Substitutions in a minibinder against a Streptomyces carpaticus NUDIX hydrolase

The binder covers a patch of the Streptomyces carpaticus NUDIX hydrolase made up of beta strands, neighbouring loops and a short stretch of helix. Hydrophobic and charged side chains share this surface.

Target sequence, possibly one domain of the protein: MRIEGLALFQREEDVLLLDRGSQAGAERRFDLPGAVALPGELAPAASRRGVREALGLEITPGGLLGVHATSTGETTHHTFIFDGGSLQRTFDLVLGDGVLGCLWVHRDNLRVLVPAQVEWRINVAADAGAPDAGPTRYLTS

Starting binder, 65 residues: MSEKLLEFAIFAAKDIDENSEDNSSFKIEYIVNGKEYEIEFKKEKDGVYFIIKDDDKTIFFIRER

This is the structural model for those sequences.
Amino acid sequence: MRIEGLALFQREEDVLLLDRGSQAGAERRFDLPGAVALPGELAPAASRRGVREALGLEITPGGLLGVHATSTGETTHHTFIFDGGSLQRTFDLVLGDGVLGCLWVHRDNLRVLVPAQVEWRINVAADAGAPDAGPTRYLTS
Amino acid sequence: MSEKLLEFAIFAAKDIDENSEDNSSFKIEYIVNGKEYEIEFKKEKDGVYFIIKDDDKTIFFIRER
Repeated sequence: MRIEGLALFQREEDVLLLDRGSQAGAERRFDLPGAVALPGELAPAASRRGVREALGLEITPGGLLGVHATSTGETTHHTFIFDGGSLQRTFDLVLGDGVLGCLWVHRDNLRVLVPAQVEWRINVAADAGAPDAGPTRYLTS
Repeated sequence: MSEKLLEFAIFAAKDIDENSEDNSSFKIEYIVNGKEYEIEFKKEKDGVYFIIKDDDKTIFFIRER
């Protein structure tokens, strides 16, 4: 059993992804900030620690927005996505080891950067959060 | 200019070429070295190109083929 705690930061329709990997040979990947839970660590604590290690940011994880259960070979994974709250300033972030950068990506464009399962769980989590108070979403092209 | 920024744009352009329809346009805001850069990508039938902007000023342009 593997447990992962992630945090969703939103800016209007944009979500924050980490750009992780090695330029030298490891496969580059994009996903929400967070971490695989350590032994005895609960998912909210893993998300808080993952954000701190990757971005130098201390958060209090908000409500749980979604859970994604998958099986790969002999391992079952549970991915928990918490509301990260507001990200006030991006230029104060301190990127951790293995973090090449971070990026704001519009929800509609996730499919070009992340696998379908990752896009799906991010959009489920984004929809589960409270909508904007205003009624004005553009419904036209 | 950060080498990480250019390397991201080149890598992302390959993903866009593989995963998007012709005549698609994308905007990504990439954060590195305490700064946020706007990158605009355009998928065309014979390749992807991108423009990197800093404070509305184009600082790099390349066409990937």

All structures and binding outcomes here are predictions, and none has been checked by experiment. At the start, the binder's first helix lies against target Phe30, Leu103 and Val112, and its first strand pairs with the backbone of target Cys102 and Trp104. Each variant is built on the best design so far, called the baseline, and compared with it.

The first variant changes aspartate 15 to glutamine in the binder's helix, where Asp15 grazes target Phe30, Val112 and Leu113. Swap in glutamine and the design ends up a stronger predicted binder, so it becomes the baseline. Gln15 only brushes target Val112 and Leu113. No new contact explains the gain, though a neutral amide may sit more easily than a charge beside these greasy residues.

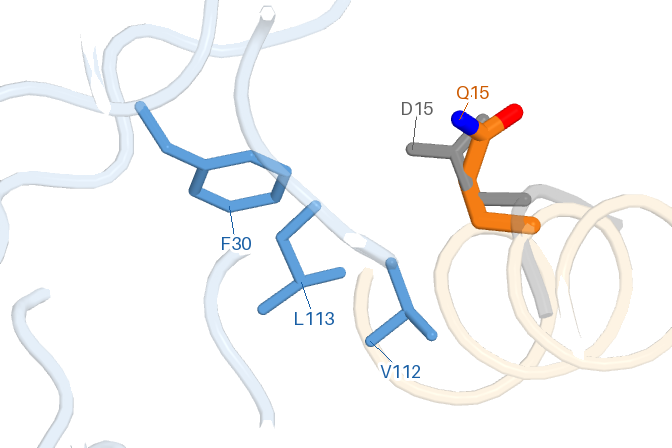
Aspartate 15 to glutamine, with the old side chain gray, the new one orange, and target Phe30, Val112 and Leu113 blue. Dashes in these pictures mark polar contacts in a single prediction; the discussion ignores those that don't recur across predictions.

Glutamate 21 to lysine reverses a charge in a binder loop with no lasting target contact. Predicted binding holds steady, and the baseline stays. Lys21 also finds no partner.

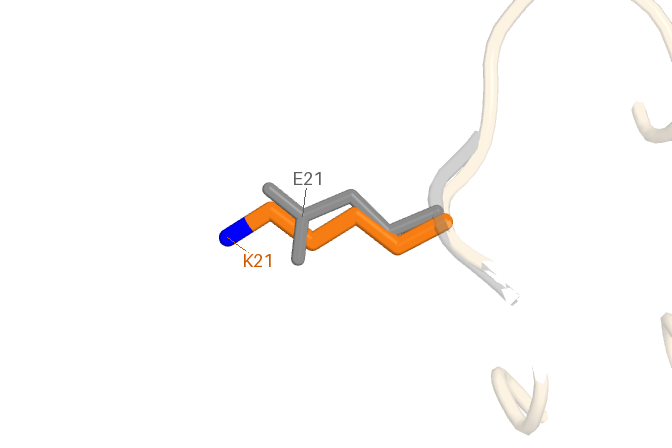
Glutamate 21 to lysine, with no target residue near enough to draw.

Glutamate 29 to methionine and tyrosine 30 to isoleucine both alter the first strand. Glu29 forms a salt bridge with target Arg11 and meets target Trp104 through packing and backbone pairing. Tyr30 hydrogen-bonds to target Asp19 and rests on target Gly101 and Leu103. What this pair does to predicted binding is reduce it sharply, and it is dropped. The binder can no longer be placed reliably, so the loss cannot be traced to either substitution.

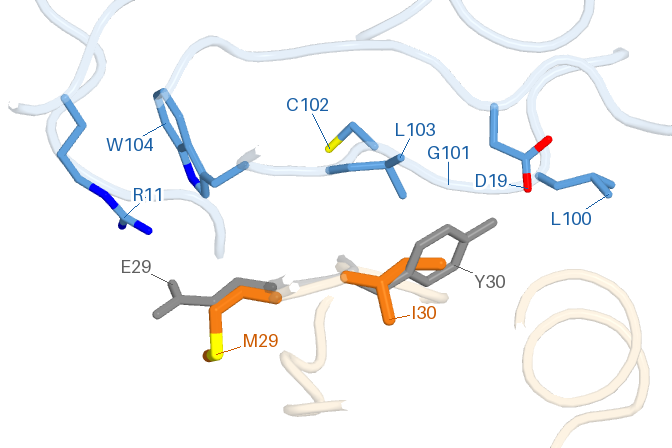
Tyrosine 30 to isoleucine and glutamate 29 to methionine, near target Arg11, Asp19, Leu103 and Trp104.

The next variant combines glutamate 7 to tyrosine, phenylalanine 8 to leucine and phenylalanine 11 to methionine in the helix with glutamate 36 to lysine in the second strand. Glu7 and Glu36 form salt bridges with target Arg29 and Arg11 respectively, and both phenylalanines press on target Phe30. With these swapped in, the design ends up a far weaker predicted binder and is discarded. Both bridges vanish, Lys36 puts a positive charge beside target Arg11, Leu8 loses target Leu103, and Met11 loses target Ala26 and Phe30. Poorer charge matching and thinner packing may both contribute.

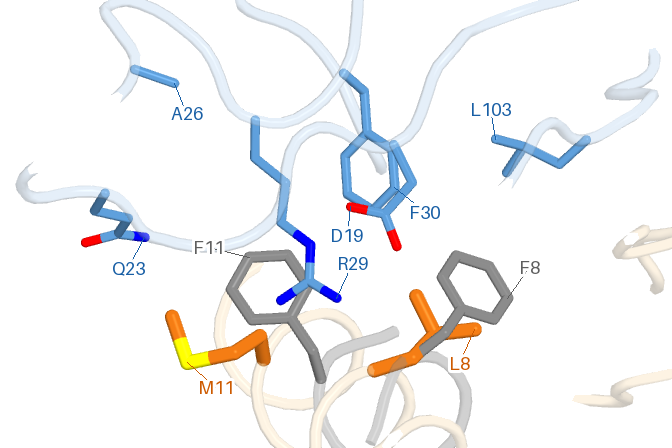
Phenylalanine 8 to leucine and phenylalanine 11 to methionine, near target Ala26, Arg29, Phe30 and Leu103.

Asparagine 19 to lysine comes with phenylalanine 26 to valine. Asn19, in the helix, skims target Val112, while Phe26, in the first strand, lies against target Asn109 and Val112. Modelled binding stays level, and neither is kept. Lys19 packs against target Val112 and makes a backbone hydrogen bond to target Arg111, and binder Gln15 gains a hydrogen bond to the target backbone. Val26 loses target Val112, but these shifts appear to matter little overall.

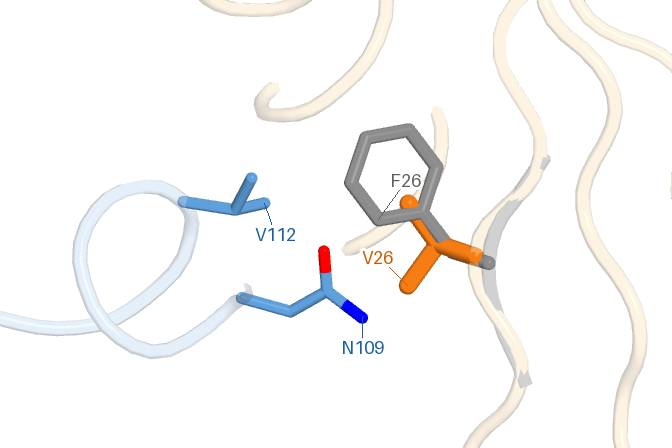
Phenylalanine 26 to valine, beside target Asn109 and Val112.

Alanine 12 to phenylalanine, glutamate 29 to tryptophan, isoleucine 31 to phenylalanine and glycine 34 to phenylalanine arrive together. Helical Ala12 lightly touches target Leu113, and loop residue Gly34 grazes target Phe91. In the strand, Glu29 bridges to target Arg11 and Ile31 rests on target Thr90 and Cys102. The effect on predicted binding is to reduce it, so the baseline stands. Phe12 and Phe31 add hydrophobic contacts and the strand pairing survives, but the Glu29 bridge goes, and binder Phe11 and Phe26 lose some packing. The added bulk may shift how the binder sits.

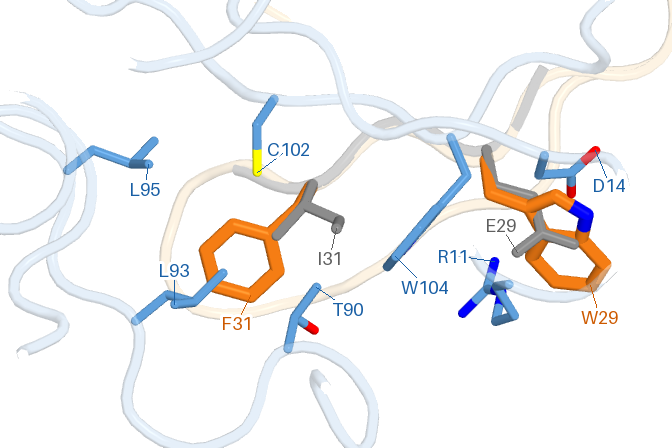
Isoleucine 31 to phenylalanine and glutamate 29 to tryptophan, near target Arg11, Leu93, Leu95, Cys102 and Trp104.

Glutamate 7 to aspartate is paired with isoleucine 62 to glutamine. Glu7 bridges to target Arg29 but lies near the like charge of target Asp19, while Ile62, in the fourth strand, has no steady target contact. Swap in both and the design ends up a stronger predicted binder and the new baseline. Asp7 keeps the bridge without the close approach to target Asp19, and Gln62 stays off the interface. Reduced repulsion is a plausible cause, although neither substitution is tested alone.

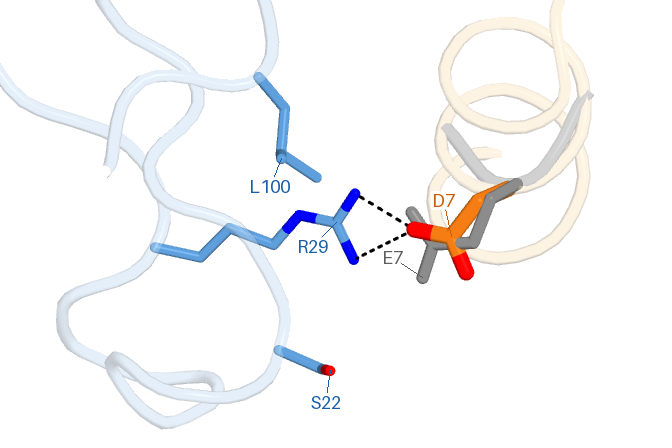
Glutamate 7 to aspartate, near target Ser22, Arg29 and Leu100.

Another variant takes lysine 4 to methionine, phenylalanine 11 to tryptophan, glutamate 29 to tyrosine and glutamate 36 to tryptophan. In the helix, Lys4 leans on target Leu100 and Phe11 on target Ala26, Arg29 and Phe30. Both glutamates bridge to target Arg11. Predicted binding deteriorates severely, and the set is dropped. No dependable bound arrangement emerges, so the loss of both acids and crowding by large rings remain only possible explanations.

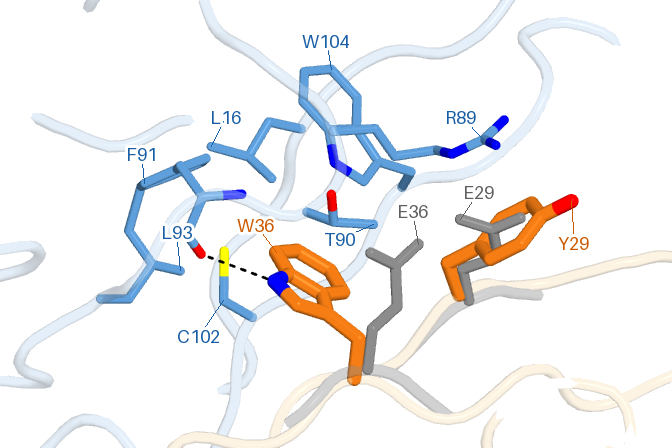
Glutamate 36 to tryptophan and glutamate 29 to tyrosine, near target Thr90, Phe91, Cys102 and Trp104.

Phenylalanine 26 to leucine and glutamate 29 to valine replace the ring against target Asn109 and Val112 and one acid facing target Arg11. What they do to predicted binding is essentially nothing, and the baseline stays. Leu26 reaches only target Asn109. Val29 loses the salt bridge but keeps its packing and backbone bond with target Trp104, suggesting that this bridge is dispensable while binder Glu36 remains.

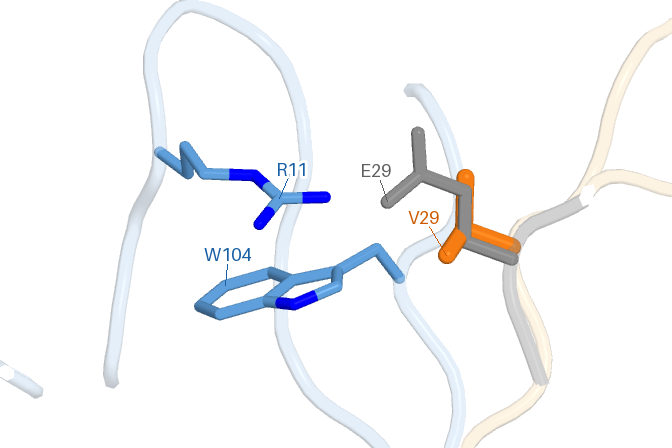
Glutamate 29 to valine, beside target Arg11 and Trp104.

Lysine 4 to arginine joins three first-strand substitutions: phenylalanine 26 to tryptophan, tyrosine 30 to tryptophan and valine 32 to phenylalanine. Lys4 contacts target Leu100, Phe26 target Asn109 and Val112, and Tyr30 target Asp19, Gly101 and Leu103. Val32 just reaches target Leu95 and Leu100. With these in place, the design ends up a much weaker predicted binder and is set aside. Yet Arg4 gains hydrogen bonds to the target backbone, Trp26 keeps its partners, Trp30 still bonds to target Asp19, and Phe32 settles on target Leu95. The contacts do not explain the loss.

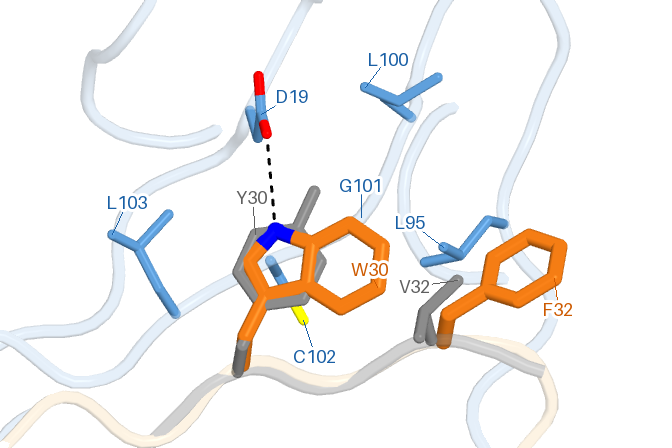
Tyrosine 30 to tryptophan and valine 32 to phenylalanine, near target Asp19, Leu95, Leu100 and Leu103.

Glutamate 36 to leucine replaces the second-strand acid that bridges to target Arg11. Computed binding holds steady, leaving the baseline unchanged. Leu36 merely brushes target Thr90. This bridge also seems expendable, perhaps because binder Glu29 is still there to pair with the arginine.

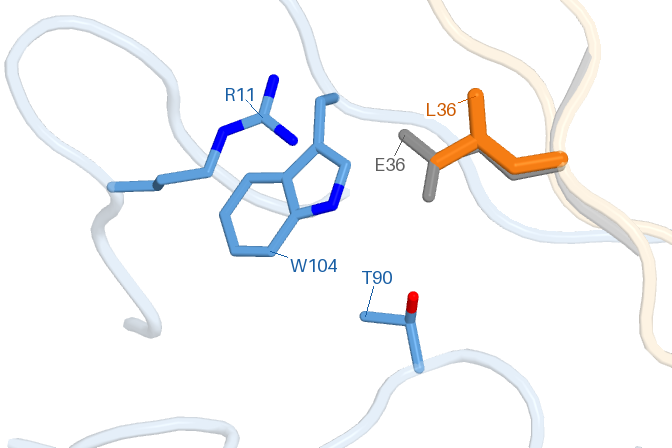
Glutamate 36 to leucine, near target Arg11, Thr90 and Trp104.

Glutamate 29 to arginine reverses the other charge that pairs with target Arg11. The effect on predicted binding is essentially nil, and Glu29 stays. Arg29 sits near that like charge but preserves the packing and backbone bond with target Trp104, which probably matter more here than charge does.

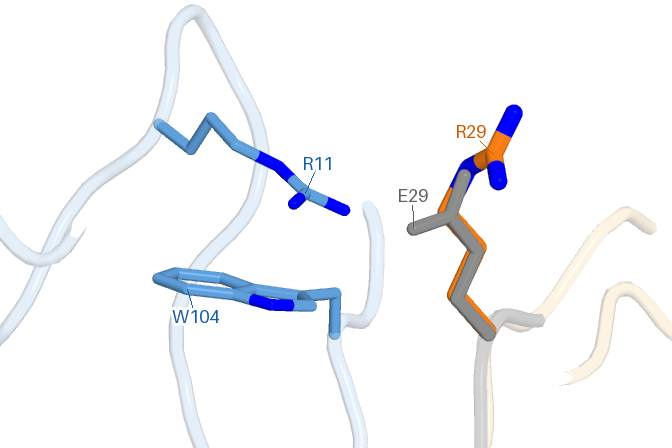
Glutamate 29 to arginine, beside target Arg11 and Trp104.

Next come phenylalanine 11 to tyrosine, asparagine 19 to lysine, glutamate 29 to aspartate and glutamate 40 to histidine. Phe11 covers target Ala26, Arg29 and Phe30, Asn19 now makes a backbone hydrogen bond to target Arg111, and Glu29 engages target Arg11 and Trp104. Glu40, in the second strand, has no stable target contact. Swap in all four and the design ends up a stronger predicted binder, which becomes the baseline. Tyr11 retains target Arg29 and Phe30, Lys19 adds packing against target Val112, and binder Phe8 gains target Leu113. Asp29 keeps the old contacts despite nearing target Asp14, and His40 makes none. Closer helix packing may help, but no single substitution can take the credit.

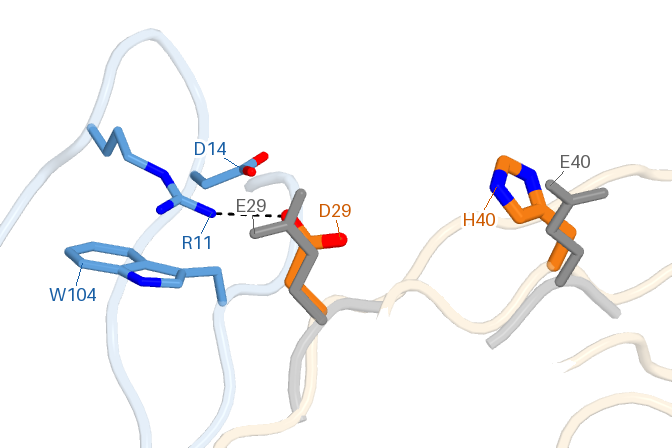
Glutamate 29 to aspartate and glutamate 40 to histidine, with target Arg11, Asp14 and Trp104.

Lysine 19 to glutamine accompanies aspartate 29 to serine, tyrosine 30 to arginine and isoleucine 31 to valine. Lys19 holds target Arg111 and Val112, Asp29 target Arg11 and Trp104, Tyr30 target Asp19, Gly101 and Leu103, and Ile31 target Phe91 and Cys102. Predicted binding deteriorates steeply, and none is kept. The strand pairing persists, but packing thins at every substituted position and Ser29 has no salt bridge. Arg30 bridges to target Asp19 yet approaches target Arg29, which loses its bridge to binder Asp7. The new positive charge may disturb that pairing, alongside the other losses.

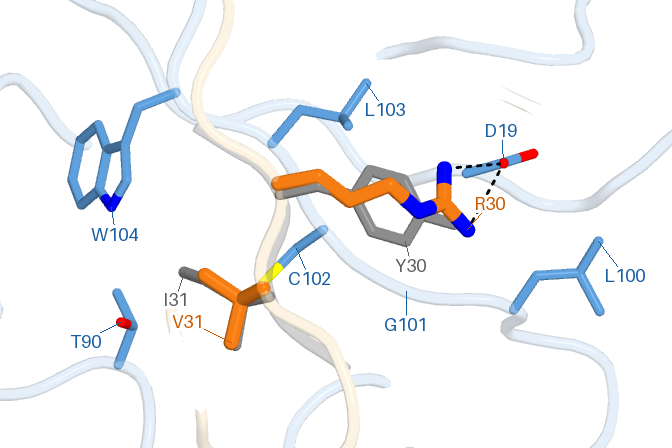
Tyrosine 30 to arginine and isoleucine 31 to valine, near target Asp19, Gly101, Cys102 and Leu103.

Aspartate 17 to lysine flips a helix charge that has no regular target partner. What it does to modelled binding is essentially nothing, and it is not adopted. Lys17 likewise stays out of contact.

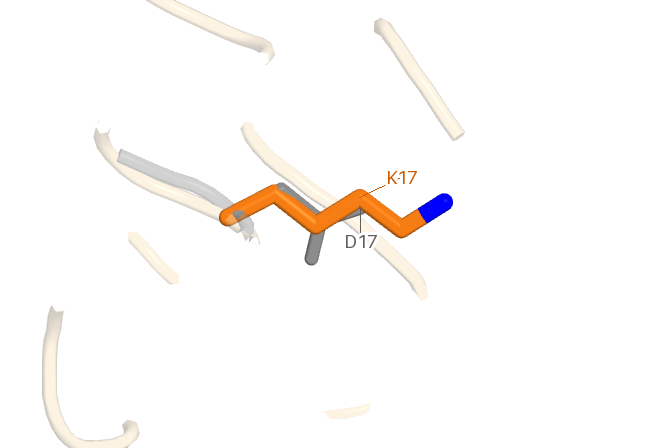
Aspartate 17 to lysine, with no target residue close enough to show.

Aspartate 22 to valine alters a loop residue with no steady hold on the target. Swap in valine and the design is expected to bind just like the baseline, which stays. Val22 finds no target surface to settle on.

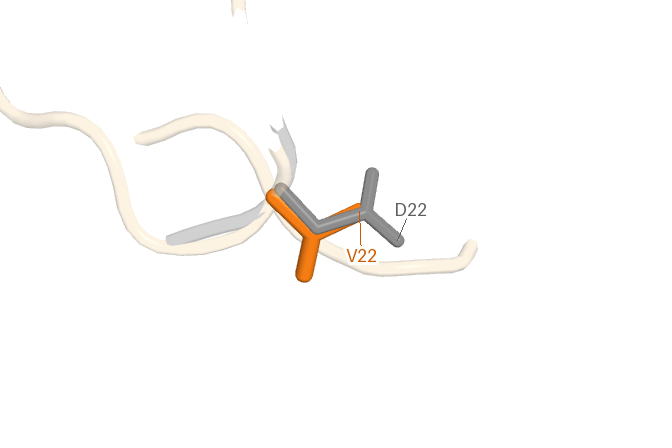
Aspartate 22 to valine, with no target residue within drawing range.

Serine 2 to asparagine, in a loop off the interface, comes with phenylalanine 26 to valine, at the contact with target Asn109 and Val112. Predicted binding holds level, and neither is retained. Asn2 makes no lasting contact and Val26 keeps only target Asn109, so the ring appears to add little.

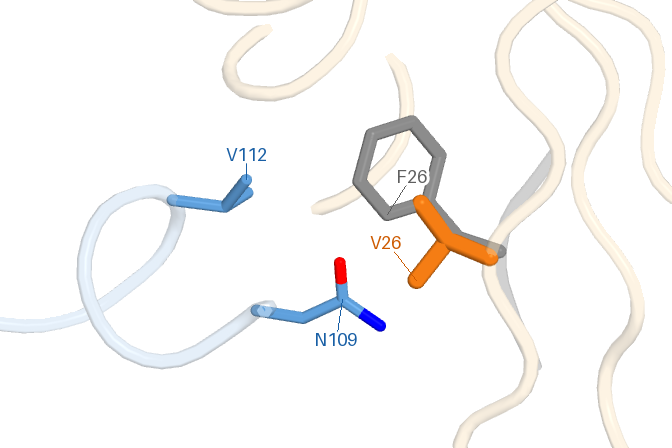
Phenylalanine 26 to valine, with target Asn109 and Val112.

Serine 20 to threonine, in a loop that grazes target Arg111 and Val112, is combined with phenylalanine 26 to valine, again replacing the ring on target Asn109 and Val112. The pair does essentially nothing to computed binding, and the baseline stands. Thr20 touches as lightly as serine does, and Val26 again gives up target Val112 at no apparent cost.

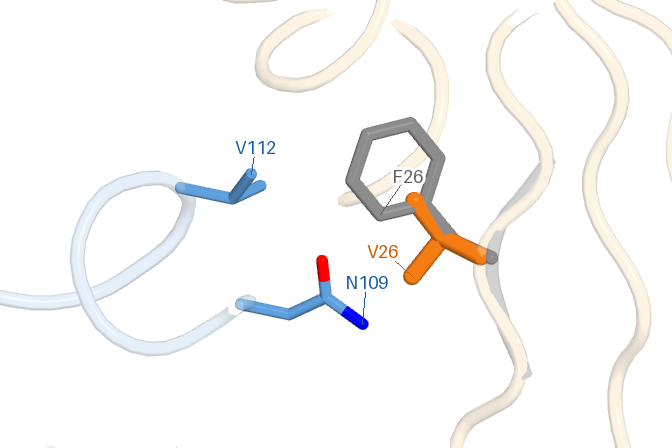
Phenylalanine 26 to valine, next to target Asn109 and Val112.

Serine 20 to threonine is also tried alone, at the same glancing contact with target Arg111 and Val112. With it swapped in, the design is predicted to bind like the baseline, so Ser20 stays. Thr20 remains peripheral, and binder Phe26 slips off target Val112, further suggesting that this contact is minor.

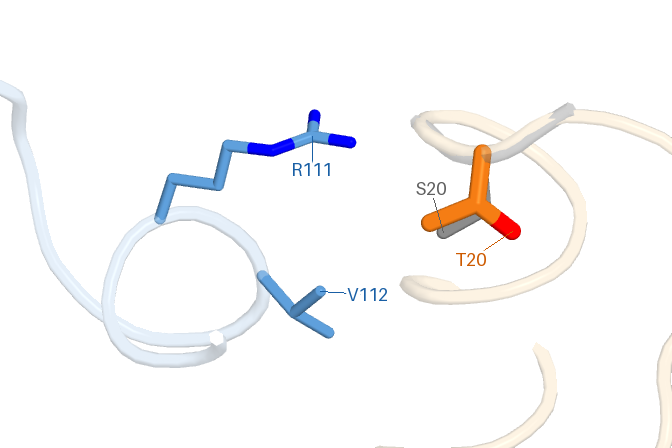
Serine 20 to threonine, beside target Arg111 and Val112.

The best design carries glutamate 7 to aspartate, phenylalanine 11 to tyrosine, aspartate 15 to glutamine, asparagine 19 to lysine, glutamate 29 to aspartate, glutamate 40 to histidine and isoleucine 62 to glutamine. Its predicted binding is far better than that of the start, and its interface is modelled with confidence.

Final binder: MSEKLLDFAIYAAKQIDEKSEDNSSFKIDYIVNGKEYEIHFKKEKDGVYFIIKDDDKTIFFQRER

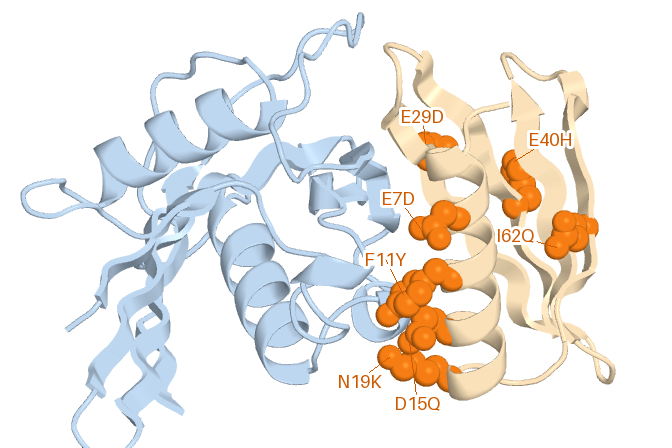
The final complex, with the target pale blue, the binder pale orange, and side chains that differ from the start as orange spheres.

The predictions favor a binder whose first strand pairs with target Trp104 and Cys102 through the backbone at positions 29 and 31. Between them they favor Tyr30, which offers a hydrogen bond to target Asp19 and a ring to target Gly101 and Leu103. Every variant replacing it fares far worse, and both replacing Ile31 lose ground, though always alongside other substitutions. Position 29 accepts glutamate, aspartate, valine or arginine. The acid at either 29 or 36 can go, but keeping at least one facing target Arg11 looks prudent.

Along the binder's helix, the predictions favor aromatic residues at 8 and 11 over target Phe30, a short acid at 7 for target Arg29, and neutral glutamine at 15 beside target Val112 and Leu113, the only gain tied to a single substitution. Binder Ile16 and Lys19 cover target Val112. Position 26 tolerates smaller hydrophobic residues, and the substitutions at 2, 17, 20, 21 and 22 make little difference. The predictions argue against adding several bulky rings at once, or combining thinner packing with positive charges near the target's arginines. Extra contacts alone do not ensure better predicted binding.